# Design review: a minibinder against a Nocardioides DUF1059 protein

The target was a DUF1059 domain-containing protein from Nocardioides.

Target sequence: MTAYAGACQDLGFICDWRVSADRRSAAVDGLVDHLNEIHATGSTSPALSAVVDSHITETPAGTSGGAHTKEHAS

Starting binder: MSKEVKEKLKEILEEVAEEVIKEEEGSLDGKRFRNLVLISLAIVEGMFEKLGGEEAAKKLFKKLSKEELKKLLKKPVRKVYRNMRKPN

Folding the sequences together gives this model.
């Protein structure tokens, strides 16, 4: 099972909030909701979801279920 | 929204972001600057979708000079910039 992770700081905010989910769309939606709730971006448009999606990272199988793992993919 | 309109908006927003940062007497590294522009573009696209989509954007491009358009777009860019600068 693959985990999908996102970090608010990767979007440029001074913020340690993170999300991990077993579906990419759930990780994206969670981070978008966070941005709108905490950083007042004020947008639920697909365009904001696309920006967030470009910052989601994928983690290897076997560490699912909220694992606190970041993979350095570059 | 069409690729052509998005690219034009992105170029304008890059200029606006530079002006906002200067007005705020701040600085951003290249990564955060790029994200400022991309997030701002997403917000502006969402605003245009509520106003009539690409047709609304094209009407504004036709009606407003570049400087008038930049003035209008400063508000959302400034908001994102200030939110990036706040510790959370």
């Amino acid at each position: 099972m693959t985990a999908y992770a996102g970090a608010c700081q990767d979007l440029g905010f001074i913020c340690d909030w993170r999300v991990s989910a077993d579906r990419r769309s759930a990780a994206v939606d969670g981070l978008v909701d966070h941005l709108n709730e905490i950083h007042a971006t004020g947008s639920t448009s697909p365009a904001l979801s696309a920006v967030v999606d470009s910052h989601i990272t994928e983690t290897p199988a076997g560490t699912s279920g909220g694992a606190h793992t970041k993979e350095h993919a570059s | 929204m069409s690729k052509e309109v998005k690219e034009k908006l992105k170029e304008i927003l890059e200029e606006v972001a530079e002006e906002v940062i200067k007005e705020e007497e701040g600085s951003l590294d290249g990564k955060r600057f790029r994200n400022l522009v991309l997030i701002s573009l997403a917000i502006v696209e969402g605003m245009f979708e509520k106003l009539g989509g690409e047709e609304a954007a094209k009407k504004l491009f036709k009606k407003l000079s570049k400087e008038e358009l930049k003035k209008l777009l400063k508000k959302p860019v400034r908001k994102v910039y200030r939110n990036m600068r706040k510790p959370n």

All structures and binding effects described here were computed rather than measured.

## Design 1: A42V

A42V was predicted to leave the binder holding the target far less tightly. In the binder's second helix, Ala42 had rested against target Ala47 and Leu48, its backbone hydrogen-bonded to target Ser45. With valine, the complex could not be modelled reliably, suggesting too little room for a branched side chain. The starting sequence remained the baseline.

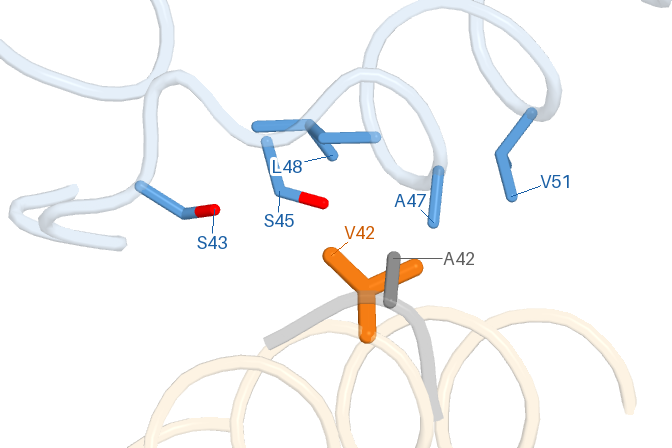
A42V, with the old side chain in gray, the new one in orange, and target Ser43, Ser45, Ala47, Leu48 and Val51 in blue. Dashes in these pictures mark polar contacts in a single prediction; the text goes by what most predictions agree on, which may be fewer bonds.

## Design 2: A42D+N83S

For A42D+N83S, the computed verdict was much weaker binding, and both substitutions were dropped. No dependable binding arrangement emerged. Aspartate may have put a charge against the target's nonpolar Ala47 and Leu48. In the binder's fourth helix, serine may have been too short to replace Asn83, which had touched target His39 and hydrogen-bonded to its backbone. The two effects could not be separated.

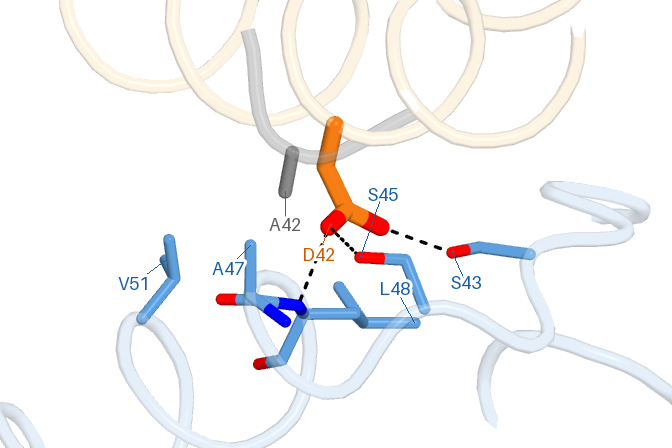
A42D beside target Ser45, Ala47, Leu48 and Val51.

## Design 3: N83Q

With N83Q applied, predicted binding was enhanced. Glutamine kept the amide on a longer side chain. It still lay against target His39, traded the hydrogen bond to that residue's backbone for one to its side chain, and also reached target Phe13. The extra reach plausibly explained the gain, and N83Q entered the baseline.

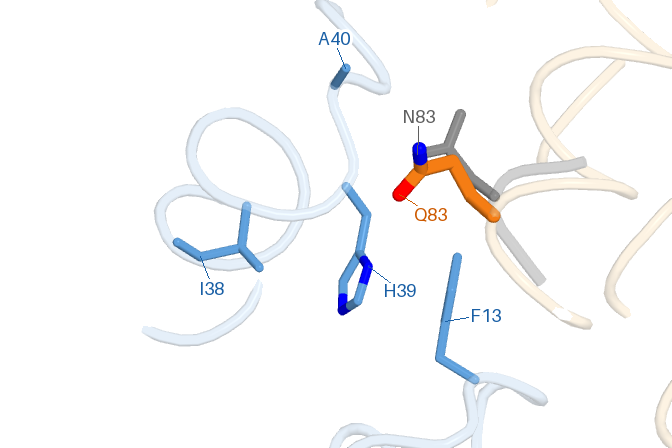
N83Q with target Phe13, Ile38, His39 and Ala40.

## Design 4: A42M+R85E

The A42M+R85E variant's affinity was estimated to be far below the baseline's, and it was set aside. Its placement on the target was uncertain. Binder Arg85, in the fourth helix, had only grazed target Ile14, whereas Ala42 had fitted against target Ala47 and Leu48. Crowding by methionine seemed the likelier cause, although the charge reversal could have contributed.

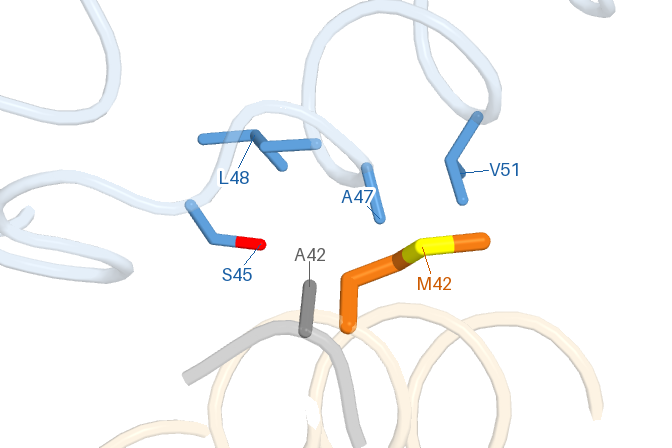
A42M near target Ser45, Ala47, Leu48 and Val51.

## Design 5: K79E

K79E was expected to leave binding about as tight as before. Lys79, in the binder's fourth helix, had leaned on target Ala40 and hydrogen-bonded to its backbone. Glutamate made no lasting contact, so those interactions apparently contributed little. The baseline kept lysine.

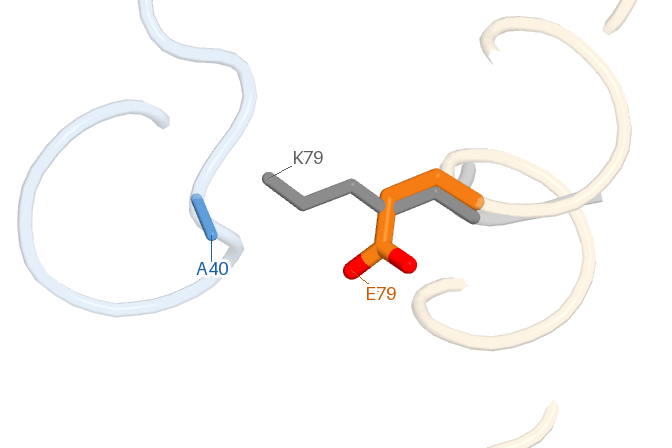
K79E next to target Ala40.

## Design 6: I43T+M84V+R85L

The computed verdict on I43T+M84V+R85L was a large loss of binding, and none of the three was retained. Binder Ile43 had contacted target Thr41, binder Met84 had covered target Gly12 and Phe13, and binder Arg85 had brushed target Ile14. The variant gave no trustworthy complex. Shortening two hydrophobic side chains may have hollowed out the interface, but no single substitution could be blamed.

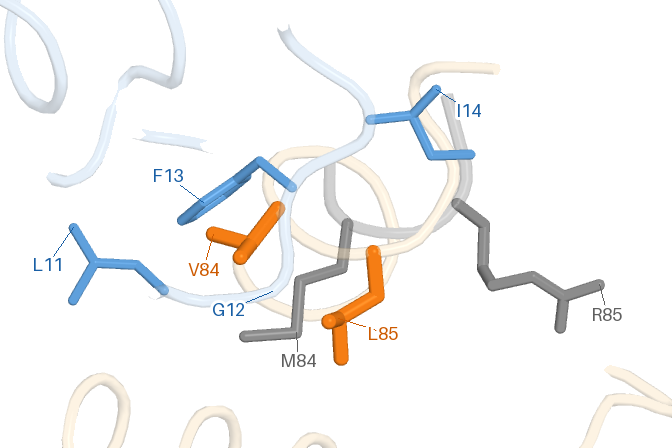
M84V and R85L, with the variant overlaid on the earlier design's pose, near target Leu11, Gly12, Phe13 and Ile14.

## Design 7: R32K

With R32K in place, modelled binding was roughly maintained. Arg32, in the binder's second helix, had lain against target Gly12 and donated a hydrogen bond to its backbone. Lysine kept the packing without the bond, which therefore seemed dispensable. Arginine stayed in the baseline.

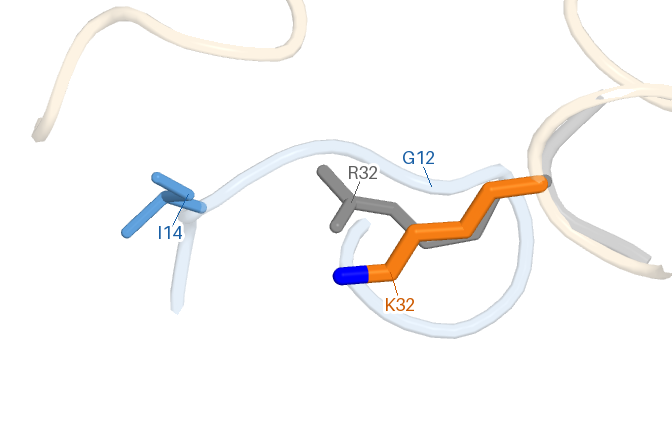
R32K beside target Gly12 and Ile14.

## Design 8: S40A

The S40A variant's estimated affinity was close to the baseline's. Although position 40 lay in the binder's second helix, neither serine nor alanine consistently engaged the target, which probably explained why the hydroxyl could be spared. The substitution was not adopted.

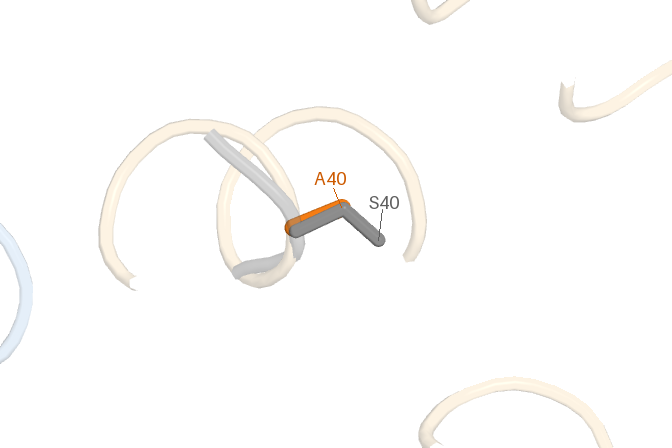
S40A, with no target residue near enough to draw.

## Design 9: A42V

A42V, now on the baseline carrying Gln83, was again predicted to loosen binding greatly and was discarded. Alanine's fit against target Ala47 and Leu48 gave way to an unreliable model. The gain at binder position 83 apparently could not offset extra bulk here.

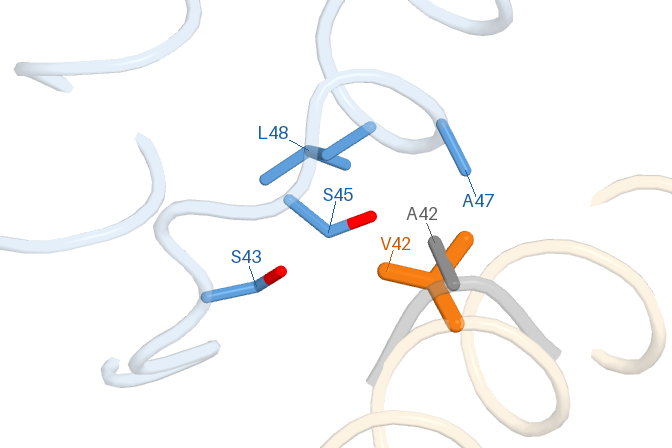
A42V with target Ser43, Ser45, Ala47 and Leu48.

## Design 10: E4V+N88Q

For E4V+N88Q, the predicted verdict was improved binding, and both joined the baseline. Position 4, in the binder's first helix, had no stable target contact before or after. At the binder's C-terminus, Asn88 had met target Cys15 and His39 and formed a backbone-to-backbone hydrogen bond with target Ile14. Glutamine preserved these, gave up a side-chain bond to the Ile14 backbone, and reached target Ile38. That broader packing was a plausible cause, though N88Q was not tested alone.

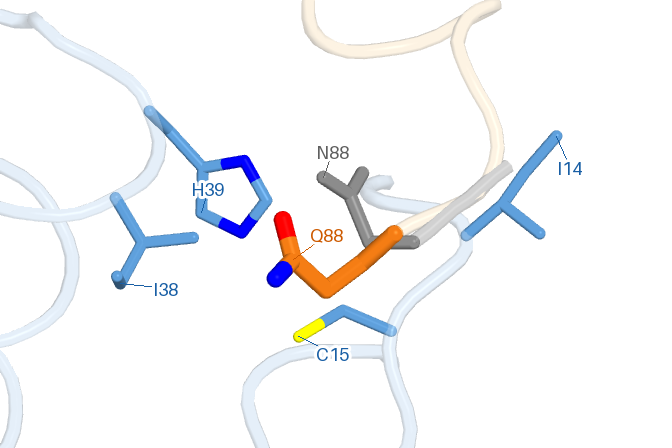
N88Q among target Ile14, Cys15, Ile38 and His39.

## Design 11: M47D

With M47D applied, binding was expected to stay much the same. Neither residue at this position in the binder's second helix made persistent contact with the target, which may be why a new charge was tolerated. The baseline was unchanged.

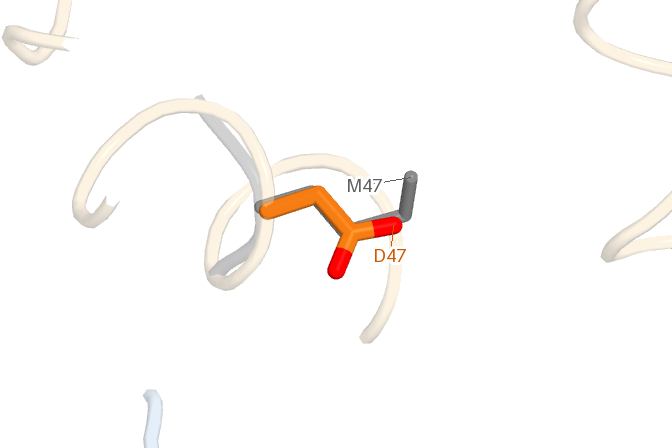
M47D, with no target residue within drawing range.

## Design 12: L38I+E45R+K79R

The affinity of L38I+E45R+K79R was estimated to be near the baseline's, and the set was not carried forward. In the binder's second helix, Ile38 met target Val51 as leucine had, Arg45 settled against target Ala47 where glutamate had only skimmed it, and the unchanged Ile39 gained contact with target Leu11. Binder Arg79, however, lost lysine's hydrogen bond and scarcely reached target Ala40. These shifts may have cancelled, or each may have mattered little.

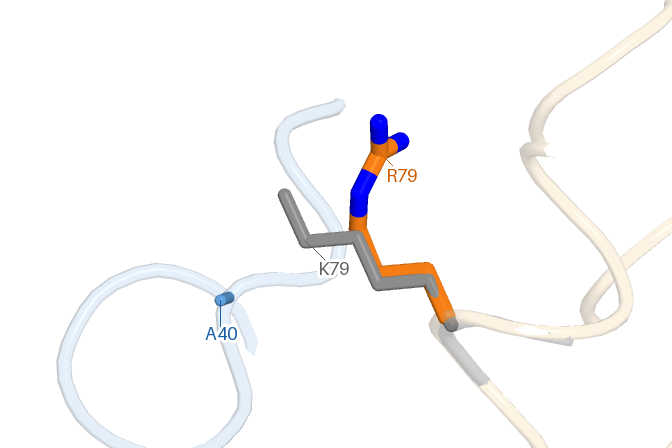
K79R beside target Ala40.

## Design 13: I43V+K86F+Q88L

I43V+K86F+Q88L was predicted to leave the binder attached far less tightly and was rejected. Binder Val43 still met target Thr41, and loop residue Phe86 only brushed target Ile14, like the lysine before it. Binder Leu88 kept target Ile38 and His39 but lost Cys15 and the backbone bond to Ile14. Binder Gln83 gained hydrogen bonds to the backbones of target Ile14 and His39, evidently without compensating. A dislodged C-terminus was one reasonable explanation, though the other substitutions could have shared responsibility.

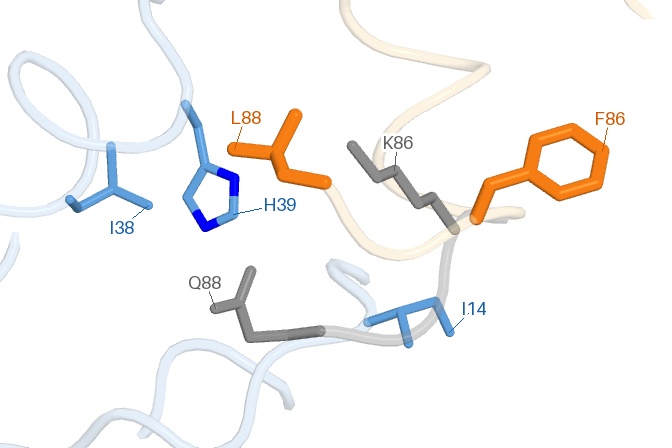
Q88L and K86F, with the old binder overlaid on the new pose, near target Ile14, Ile38 and His39.

## Design 14: E45K+Q88D

The modelled verdict on E45K+Q88D was sharply worsened binding, so the baseline stood. Binder Lys45 rested on target Ala47, but binder Asp88 kept none of glutamine's contacts with target Ile14, Cys15, Ile38 and His39. Binder Asn35 also lost its hydrogen bond to the backbone of target Leu11. Since design 12 had tolerated a positive charge at position 45, suspicion fell on aspartate, whose short, charged side chain may suit this partly nonpolar patch poorly.

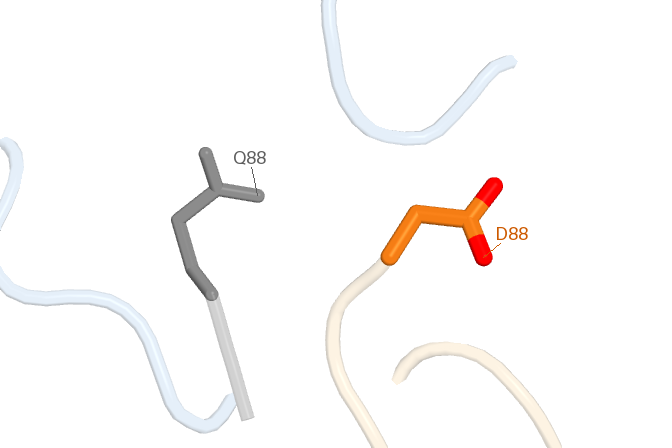
Q88D, with the old binder overlaid on the new pose and no target residue close enough to draw.

## Design 15: L60A

With L60A introduced, predicted binding was essentially maintained. Neither leucine nor alanine at this site in the binder's third helix held any regular contact with the target, consistent with the neutral result. Leucine was retained.

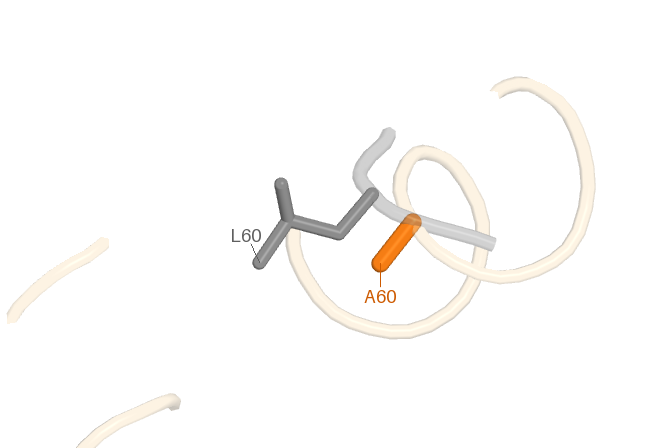
L60A, with no target residue close enough to appear.

## Design 16: K10R+L38M+M47D

The K10R+L38M+M47D variant's affinity was estimated to exceed the baseline's, and all three were kept. Binder positions 10, in the first helix, and 47 made no sustained target contact, and M47D alone had been neutral. Binder Met38 lay against target Val51, as leucine had, while binder Gln83 lost its hydrogen bond to target His39. Flexible methionine may have fitted better, but the contacts did not explain the gain, and an indirect effect of K10R remained possible.

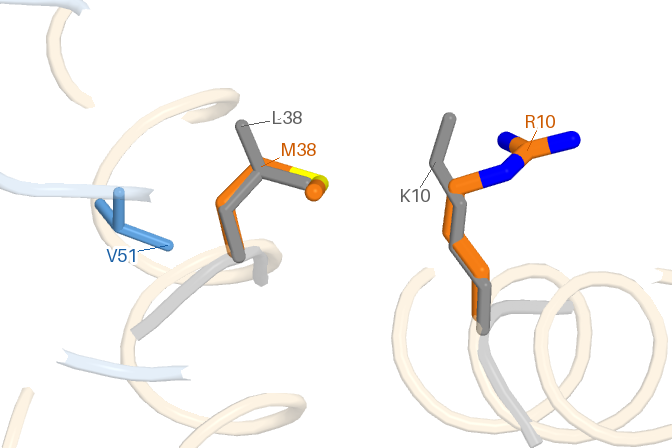
L38M and K10R, shown with target Val51.

## The resulting binder

Design 16 was the best overall, with predicted binding far better than that of the starting sequence. It carried E4V+K10R+L38M+M47D+N83Q+N88Q, and its interface was modelled with confidence.

Final binder: MSKVVKEKLREILEEVAEEVIKEEEGSLDGKRFRNLVMISLAIVEGDFEKLGGEEAAKKLFKKLSKEELKKLLKKPVRKVYRQMRKPQ

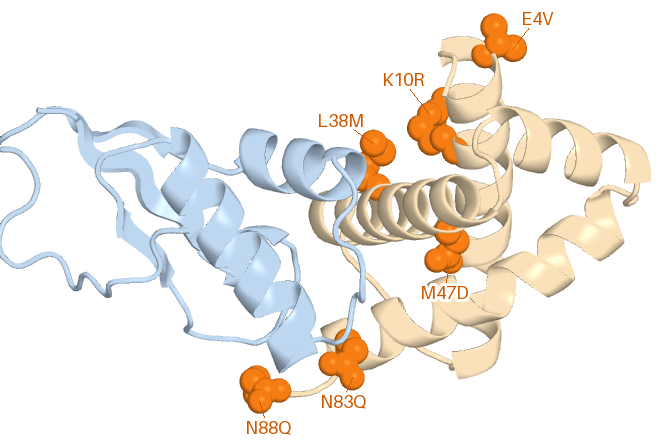
The whole final complex, with the target in pale blue, the binder in pale orange, and side chains that differ from the start as orange spheres.

## What this target wants from a binder

The predictions favored an interface carried by the binder's second helix, fourth helix and C-terminus. On the second helix, they favored a small alanine at position 42, facing target Ala47 and Leu48. Around it, hydrophobic Met38, Ile39 and Ile43 met target Val51, Phe13 and Thr41, respectively. Binder Asn35, never varied, hydrogen-bonded to target His55 and the backbones of target Asp10 and Leu11.

Toward the C-terminus, the predictions favored long, neutral amides: Gln83 against target Phe13 and His39, and Gln88 against target Cys15, Ile38 and His39, its backbone paired with target Ile14. Binder Met84 supplied nonpolar cover for target Gly12 and Phe13. Binder positions 32, 45 and 79 appeared more forgiving.

The clearest thing to avoid was a larger residue at binder position 42. Leucine or aspartate at 88 and shorter side chains at 43 and 84 also accompanied large predicted losses, although each was tested only alongside other substitutions.